Side-chain swaps in a minibinder against ribonuclease VapC

The target is ribonuclease VapC from Thermoproteaceae.

Target sequence: MTCFVLDASAFIHGRDLRIFQGELYTTREVVEELRDPRAQAAVEVLGVRVEEVDERKVRELVKRFTGLSPADASALALALERGCVLVTDDGRLAAAARRLGVRVEGVFYRGRRPDR

Starting binder: SDEEEIAAFHRRLRREGGLSSEELGLLIDAVALNREMLRKGDVTHREVARGAKRIGTNEEYIEFLVANAKDPALKRKGEELLRALREAKRRRAQ

A model of the two together, with the target as the first chain:
């Protein structure tokens, strides 16, 4: 079944993530970056599963792709590990994901910017 | 635990049938307000868990939050949410 990994921008810009039909995941690093109580509440209300990611993989991605935060790299690492679609509106994270063969979807106009 | 009961309560409210995207966003806003009220001490986890037993709808939840808010800014946020939810429900009913 299709799975989705959500980065911080998905929680900030997305109002109704139910449009992504499948399992919703994020990482501990993304949740920790979400200092906004509303974004944290969205994780809880939407039932997003918070997963652990190998910190070594995160550090590798941060070194490889200029401009990625550890949280961005963690979402990318999880999507790569699980074969999930990465959901993000962040252009730099989307570009890094595509270079690694990870499918990417945007949040605010889903279906209007297909990744392929 | 009281935290687990609150989480189950929020899932119950989310599963309430027929939530529009607007109403879902307002539920998220209400849960965020609850988190702020817990952090500031306006309510305790125990008080929220007890209140949750009598709350069946998102409107009742926001009414509970407004009634228990002690910080004036949090109370105003709750009142704004309540107005927005009532408006959203009215629009959907039309």
């Amino acid at each position: 079944m299709t799975c989705f990994v959500l980065d911080a921008s998905a929680f900030i810009h997305g109002r109704d993530l139910r449009i992504f039909q499948g399992e919703l995941y994020t990482t501990r690093e993304v949740v920790e970056e979400l200092r906004d109580p509303r974004a944290q509440a969205a994780v809880e209300v939407l039932g997003v599963r918070v997963e652990e990611v190998d910190e070594r993989k995160v550090r590798e991605l941060v070194k490889r792709f200029t401009g990625l935060s550890p949280a961005d790299a963690s979402a990318l690492a999880l999507a790569l590990e699980r074969g999930c679609v990465l959901v993000t509106d962040d252009g730099r994270l989307a570009a890094a994901a595509r270079r690694l063969g990870v499918r990417v979807e945007g949040v605010f106009y889903r279906g209007r910017r297909p990744d392929r | 635990s009281d935290e687990e009961e609150i989480a189950a309560f929020h899932r119950r409210l989310r599963r309430e049938g027929g939530l529009s995207s607007e109403e879902l966003g307002l539920l998220i806003d209400a849960v965020a307000l609850n988190r702020e009220m817990l952090r500031k001490g306006d309510v305790t986890h125990r008080e929220v868990a007890r209140g949750a037993k009598r709350i069946g709808t998102n409107e009742e939840y926001i009414e509970f939050l407004v009634a228990n808010a002690k910080d004036p800014a949090l109370k105003r946020k709750g009142e704004e949410l309540l107005r927005a939810l009532r408006e959203a429900k009215r629009r959907r009913a039309q």

All structures and binding outcomes here are computed predictions, with no measurements behind them.

1. R14K is likely a setback relative to the starting binder, the first incumbent. In binder helix 1, lysine rests against target Val45 just as arginine does, but nearby binder His10 stops packing against target Glu44. Since the charge is conserved, the cost may lie in side-chain shape and how the helix sits.

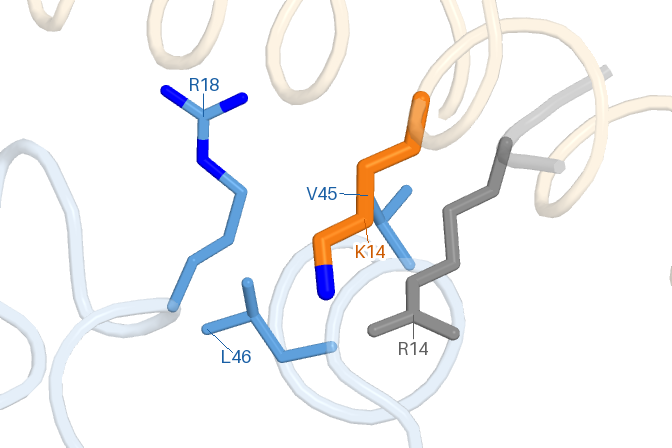
R14K beside target Arg18, Val45 and Leu46, with the old side chain gray, the new one orange and target residues blue. Each close-up shows one of several predicted models, with close polar atoms joined by dashes; the text goes by what most predictions agree on, which may be fewer bonds.

2. With L24K/V66A in place, predicted binding is weaker than for the incumbent. Leu24, in binder helix 2, lies against target Asp16, Arg18 and Leu46. Lysine keeps only Arg18, bringing two positive charges together, and hydrogen bonds to target Asp16, Arg18 and Arg38 disappear. Position 66, in binder helix 4, makes no lasting contact, so the lysine is the likelier cause.

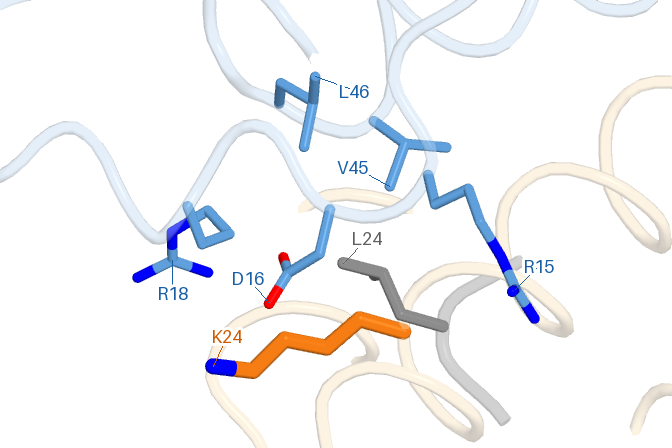
L24K among target Asp16, Arg18 and Leu46.

3. H45R is predicted to be neutral for binding. Neither histidine nor arginine at this site in binder helix 3 engages the target steadily, which probably explains the indifference. The swap is not kept.

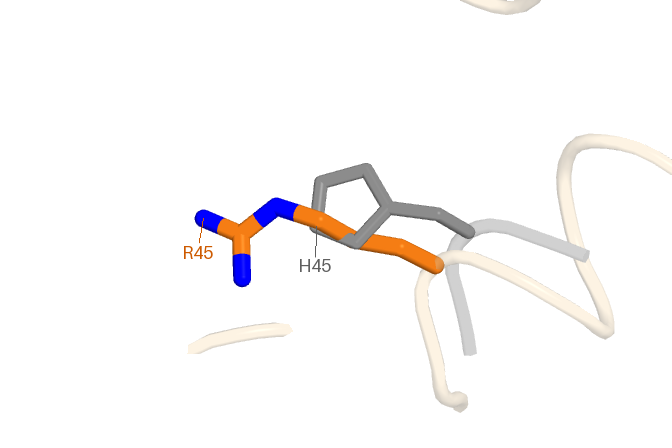
H45R, with no target residue near enough to draw.

4. L19Y/I28Q renders the binder far less potent in the prediction. The incumbent's loop residue Leu19 hydrogen-bonds through its backbone to target Arg18, while its Ile28, in helix 2, nestles among target Arg38, Ala41, Ala42 and Val45. The mutant cannot be placed reliably on the target. A polar amide plausibly suits that largely nonpolar patch poorly, though the tyrosine may share the blame.

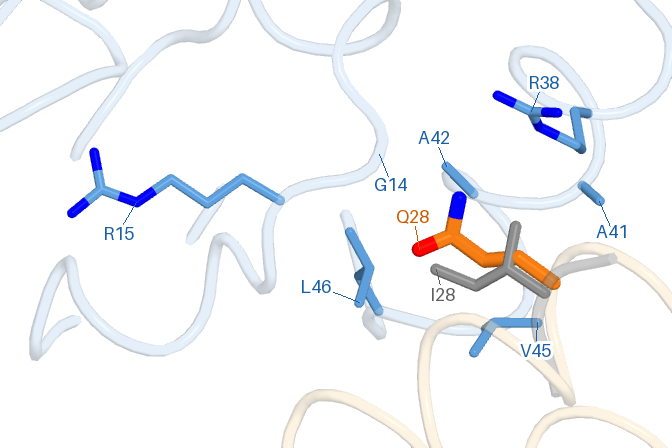
I28Q facing target Arg38, Ala41, Ala42 and Val45.

5. When S21W is modeled, the complex is destabilized. Ser21, at the start of binder helix 2, hydrogen-bonds to target Asp16. Tryptophan leans on target Asp16 and Arg18 without that bond, and the backbone hydrogen bonds from binder Leu19 to target Arg18 and from binder Gly25 to target Arg38 also vanish. Added bulk seems a poor trade for these polar links.

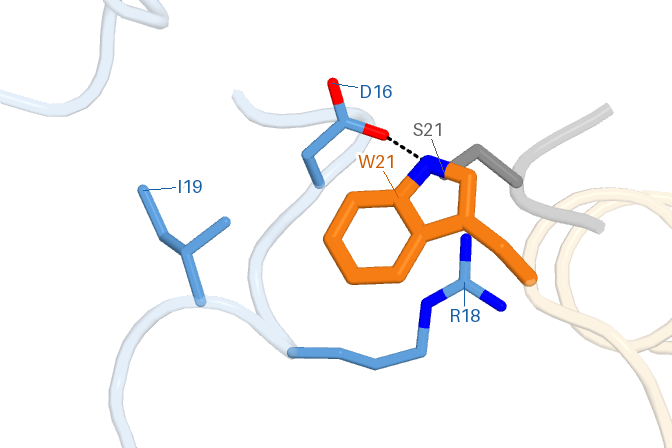
S21W near target Asp16, Arg18 and Ile19.

6. V31P is expected to weaken the complex greatly. Binder Val31 covers target Ala41 and Val45, and with proline no dependable binding mode emerges. Proline lacks the amide hydrogen that a helix needs, so it probably distorts helix 2, which carries most of the binder's contacts.

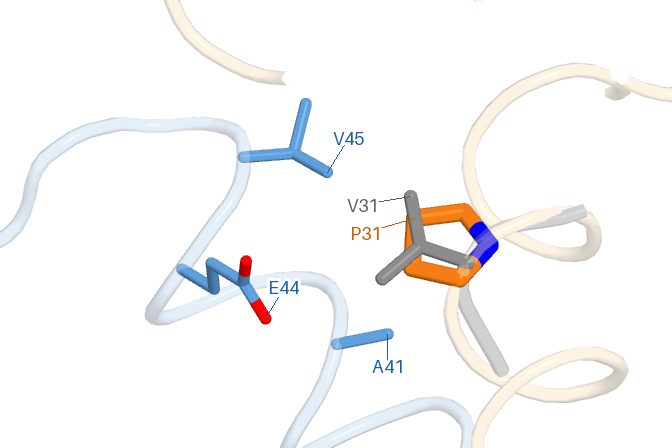
V31P laid onto the incumbent's pose, with target Ala41, Glu44 and Val45.

7. L24V/I28N is likely a major setback. Valine shortens the binder's reach toward target Asp16, Arg18 and Leu46, and asparagine puts a polar group where isoleucine meets target Ala42 and Val45. The mutant's placement is too uncertain to yield contacts. The result echoes mutant 4, although neither isolates position 28.

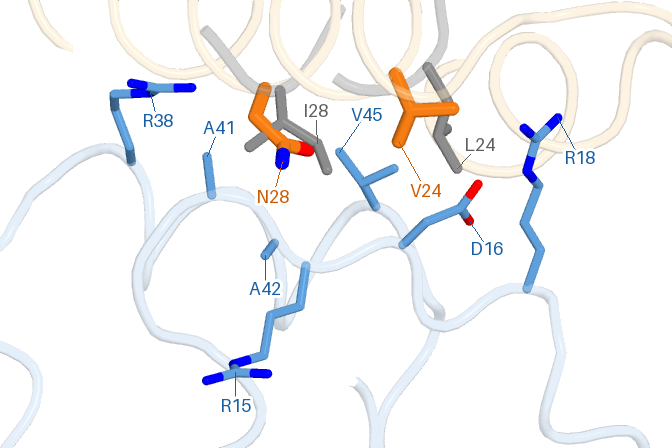
L24V/I28N with target Asp16, Arg18, Arg38, Ala42 and Val45.

8. With L24A/I28L in place, computed binding is weaker than for the incumbent. Binder Ala24 only grazes target Arg15 and Arg18, while Leu28 retains target Arg38, Ala42 and Val45 but gives up Ala41. Packing thins elsewhere on binder helix 2, and although helix 1 gains contacts, its Arg14 approaches the like-charged target Arg18. The penalty is milder than in mutant 7, perhaps because position 28 stays aliphatic.

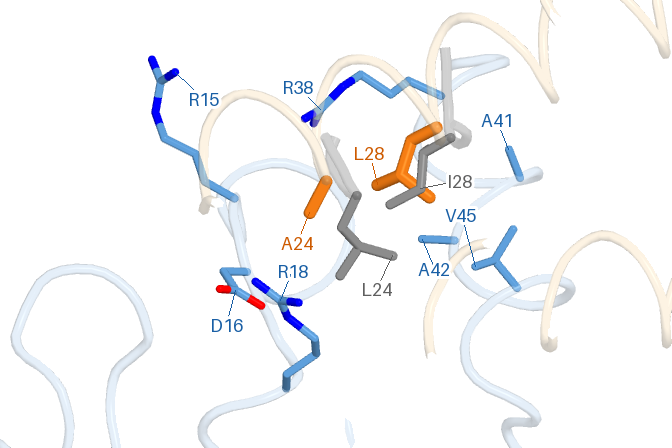
L24A/I28L alongside target Arg15, Arg18, Arg38, Ala41, Ala42 and Val45.

9. D29P is unfavorable for predicted binding. Asp29, in binder helix 2, forms a salt bridge with target Arg38, whereas proline finds no steady partner. Hydrogen bonds also rearrange, with binder Ser21 leaving target Asp16 for Arg18. Both the missing charge pair and strain in the helix could contribute.

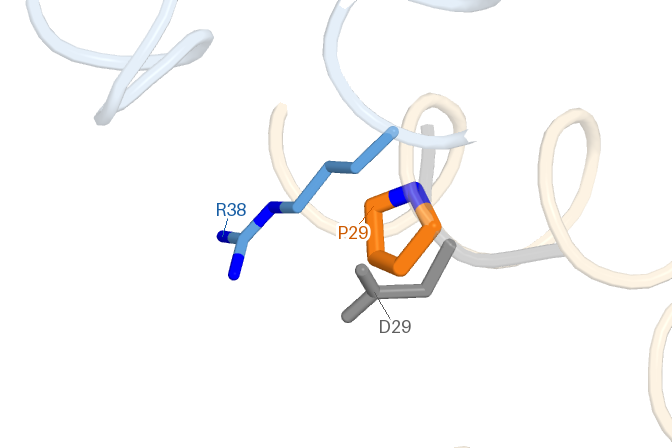
D29P opposite target Arg38.

10. R39E leaves the modeled binder neither more nor less potent. This position, farther along binder helix 2, has no persistent target contact with either side chain, so even a charge reversal appears tolerated. The starting binder remains the incumbent.

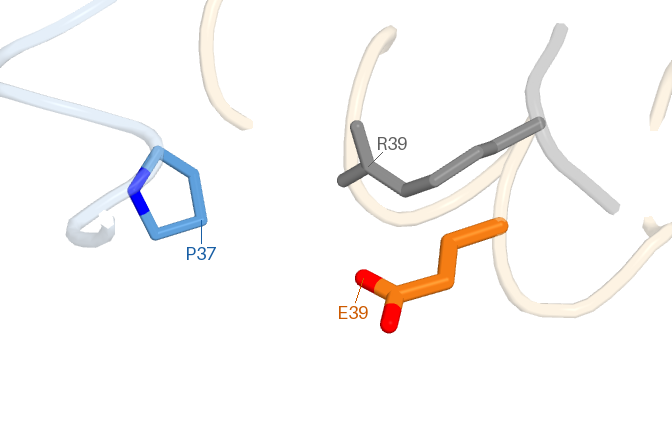
R39E with target Pro37.

11. When I28W/V31I is modeled, the complex is severely destabilized. In the incumbent, Ile28 and Val31 sit a helical turn apart and share target Ala41 and Val45. Both swaps preserve hydrophobicity but add volume, and no trustworthy docked arrangement results. Crowding by tryptophan is a reasonable inference, though the two effects cannot be separated.

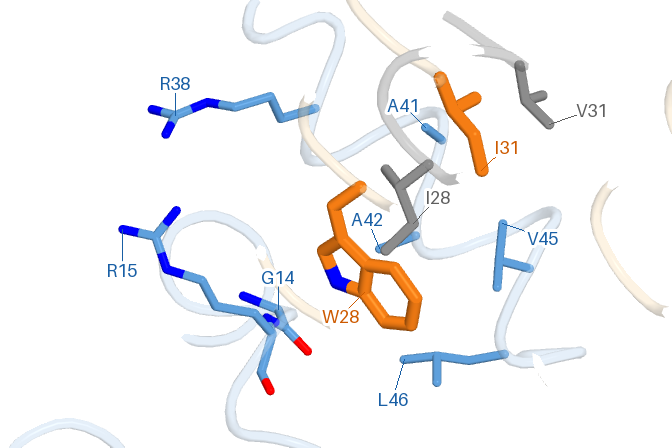
I28W/V31I against target Arg38, Ala41, Ala42 and Val45.

12. R14M/E22V is expected to strengthen the complex greatly. Binder Met14 keeps the contact with target Val45, and binder Ala7 now meets target Glu44. Position 22, in binder helix 2, has no stable contact before or after. Methionine may suit the nonpolar surface better than arginine or lysine, while removing a positive charge near target Arg18. Still, these small contact changes hardly explain so large a gain, and neither swap can be credited alone. Both pass into the new incumbent.

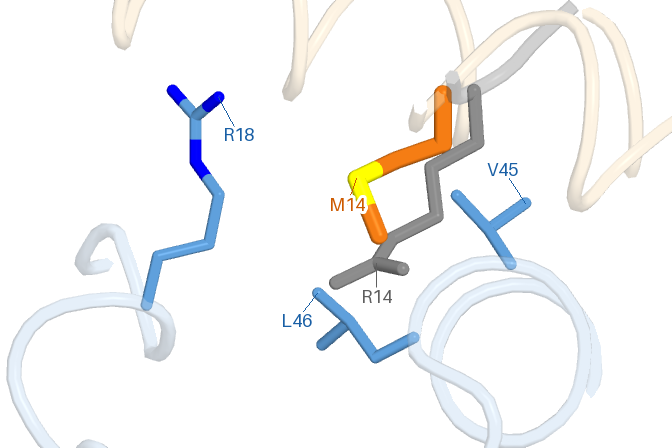
R14M beside target Arg18, Val45 and Leu46.

13. L24W/A32Q is likely a large setback. Binder Leu24, which in this incumbent touches only target Arg18, gives way to a ring spanning target Arg15, Asp16, Arg18 and Leu46. Gln32, also in binder helix 2, presses on target Pro37 and Arg38, which alanine merely brushes. However, binder Arg35 loses its hydrogen bond to target Gln40 and its packing against Ala41. The larger side chains may add contact at the expense of the helix's overall fit.

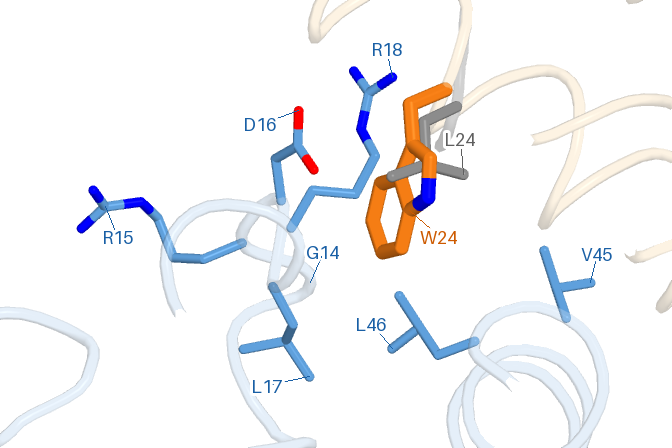
L24W among target Arg15, Asp16, Arg18 and Leu46.

14. With E87A in place, predicted binding is about the same as for the incumbent. The site lies in binder helix 5, away from the target, so the carboxylate presumably adds little to recognition. The swap is not carried forward.

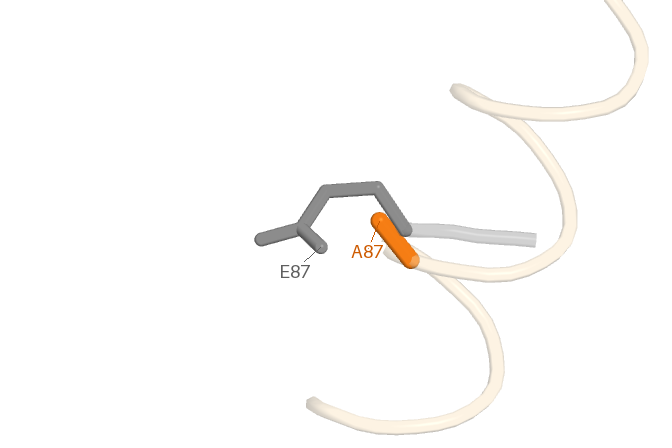
E87A, with no target residue close enough to show.

15. L19D/R35W is predicted to be strongly unfavorable for binding. Arg35, in binder helix 2, forms a salt bridge with target Glu44, hydrogen-bonds to Gln40 and lies across Ala41. Tryptophan cannot supply that charge, and aspartate may unsettle the binder loop whose backbone holds target Arg18. With no reliable structure for the mutant complex, both explanations remain tentative.

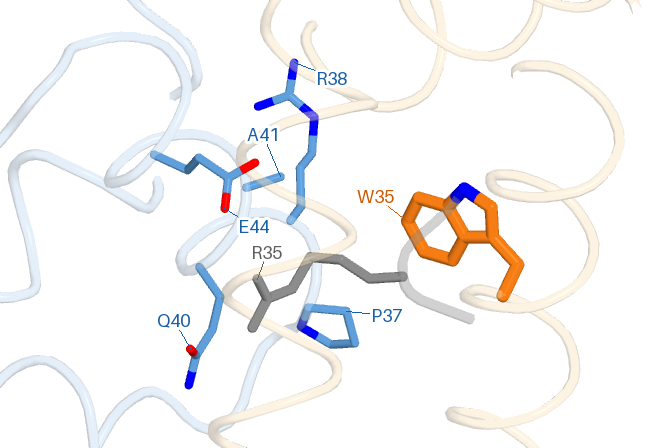
R35W laid onto the incumbent's pose, with target Gln40, Ala41 and Glu44.

16. A32V renders the binder more potent in the prediction. Where alanine only skims the surface, valine settles against target Pro37 and Arg38, and binder Leu24 regains target Leu46. Binder Ile28 loses target Ala41, and binder Arg35 loses its hydrogen bond to target Gln40, so that bond alone is unlikely to explain mutant 13. A compact nonpolar branch appears to fill spare room here. This mutant becomes the incumbent.

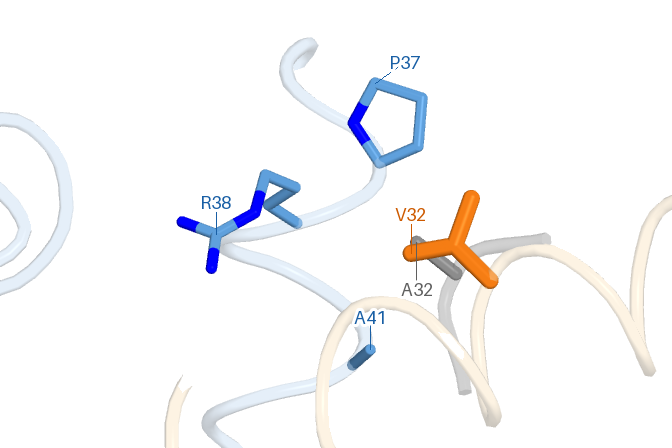
A32V facing target Pro37, Arg38 and Ala41.

17. When L24E/D29E is modeled, the complex is sharply destabilized. Binder Glu24 gains a salt bridge to target Arg18, but it abandons Leu46 and sits near the negative Asp16. Binder Glu29 preserves the bridge to target Arg38, yet binder Gly25 loses its backbone bond to that arginine, and binder Leu27 parts from target Val45. Charge at position 24 is the likelier fault, as in mutant 2, though the longer Glu29 may contribute. Neither swap is kept.

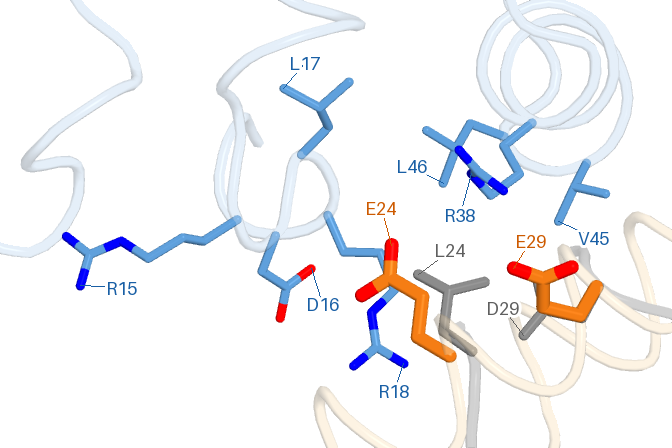
L24E/D29E with target Asp16, Arg18, Arg38 and Leu46.

The best design overall is mutant 16, which carries R14M/E22V/A32V. It is predicted to bind far better than the start, through a confidently modeled interface.

Final binder: SDEEEIAAFHRRLMREGGLSSVELGLLIDAVVLNREMLRKGDVTHREVARGAKRIGTNEEYIEFLVANAKDPALKRKGEELLRALREAKRRRAQ

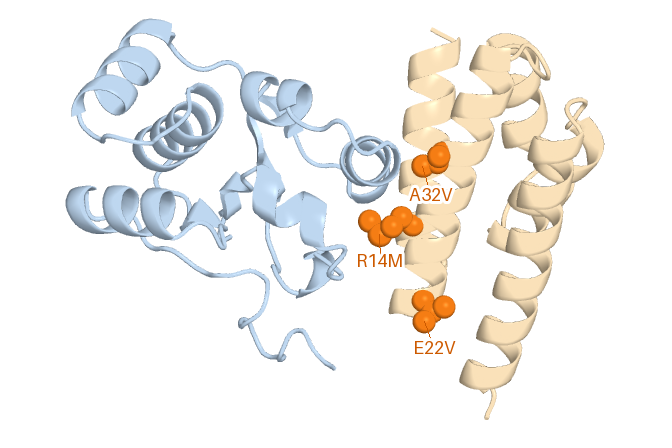
The whole final complex, with the target pale blue, the binder pale orange and the R14M/E22V/A32V side chains as orange spheres.

The predictions favor a binder that lays an unbroken helix of medium-sized aliphatic side chains along the target helix bearing Pro37 to Leu46. Binder Leu27, Ile28 and Val31 together cover target Ala41, Ala42 and Val45. Binder Val32 fits against target Pro37 and Arg38, and binder Leu24 spans target Arg18 and Leu46. From helix 1, the binder's uncharged Met14 reaches target Val45 and Leu46, although its benefit is seen only together with Val22.

Around this core, the models favor polar partners: a small hydrogen-bonding residue at binder position 21 for target Asp16, an acid at 29 for target Arg38, and binder His10 and Arg35 for target Glu44. The binder backbone should stay within reach of target Arg18 at positions 19 and 20, and of target Arg38 at 25. The swaps tried at binder positions 39, 45 and 87 matter little. The predictions disfavor lysine at 14, tryptophan at 21 and proline in helix 2. On the less certain evidence of paired swaps, they also argue against charge or a marked size change at 24, polar or very bulky residues at 28, and replacing the arginine at 35.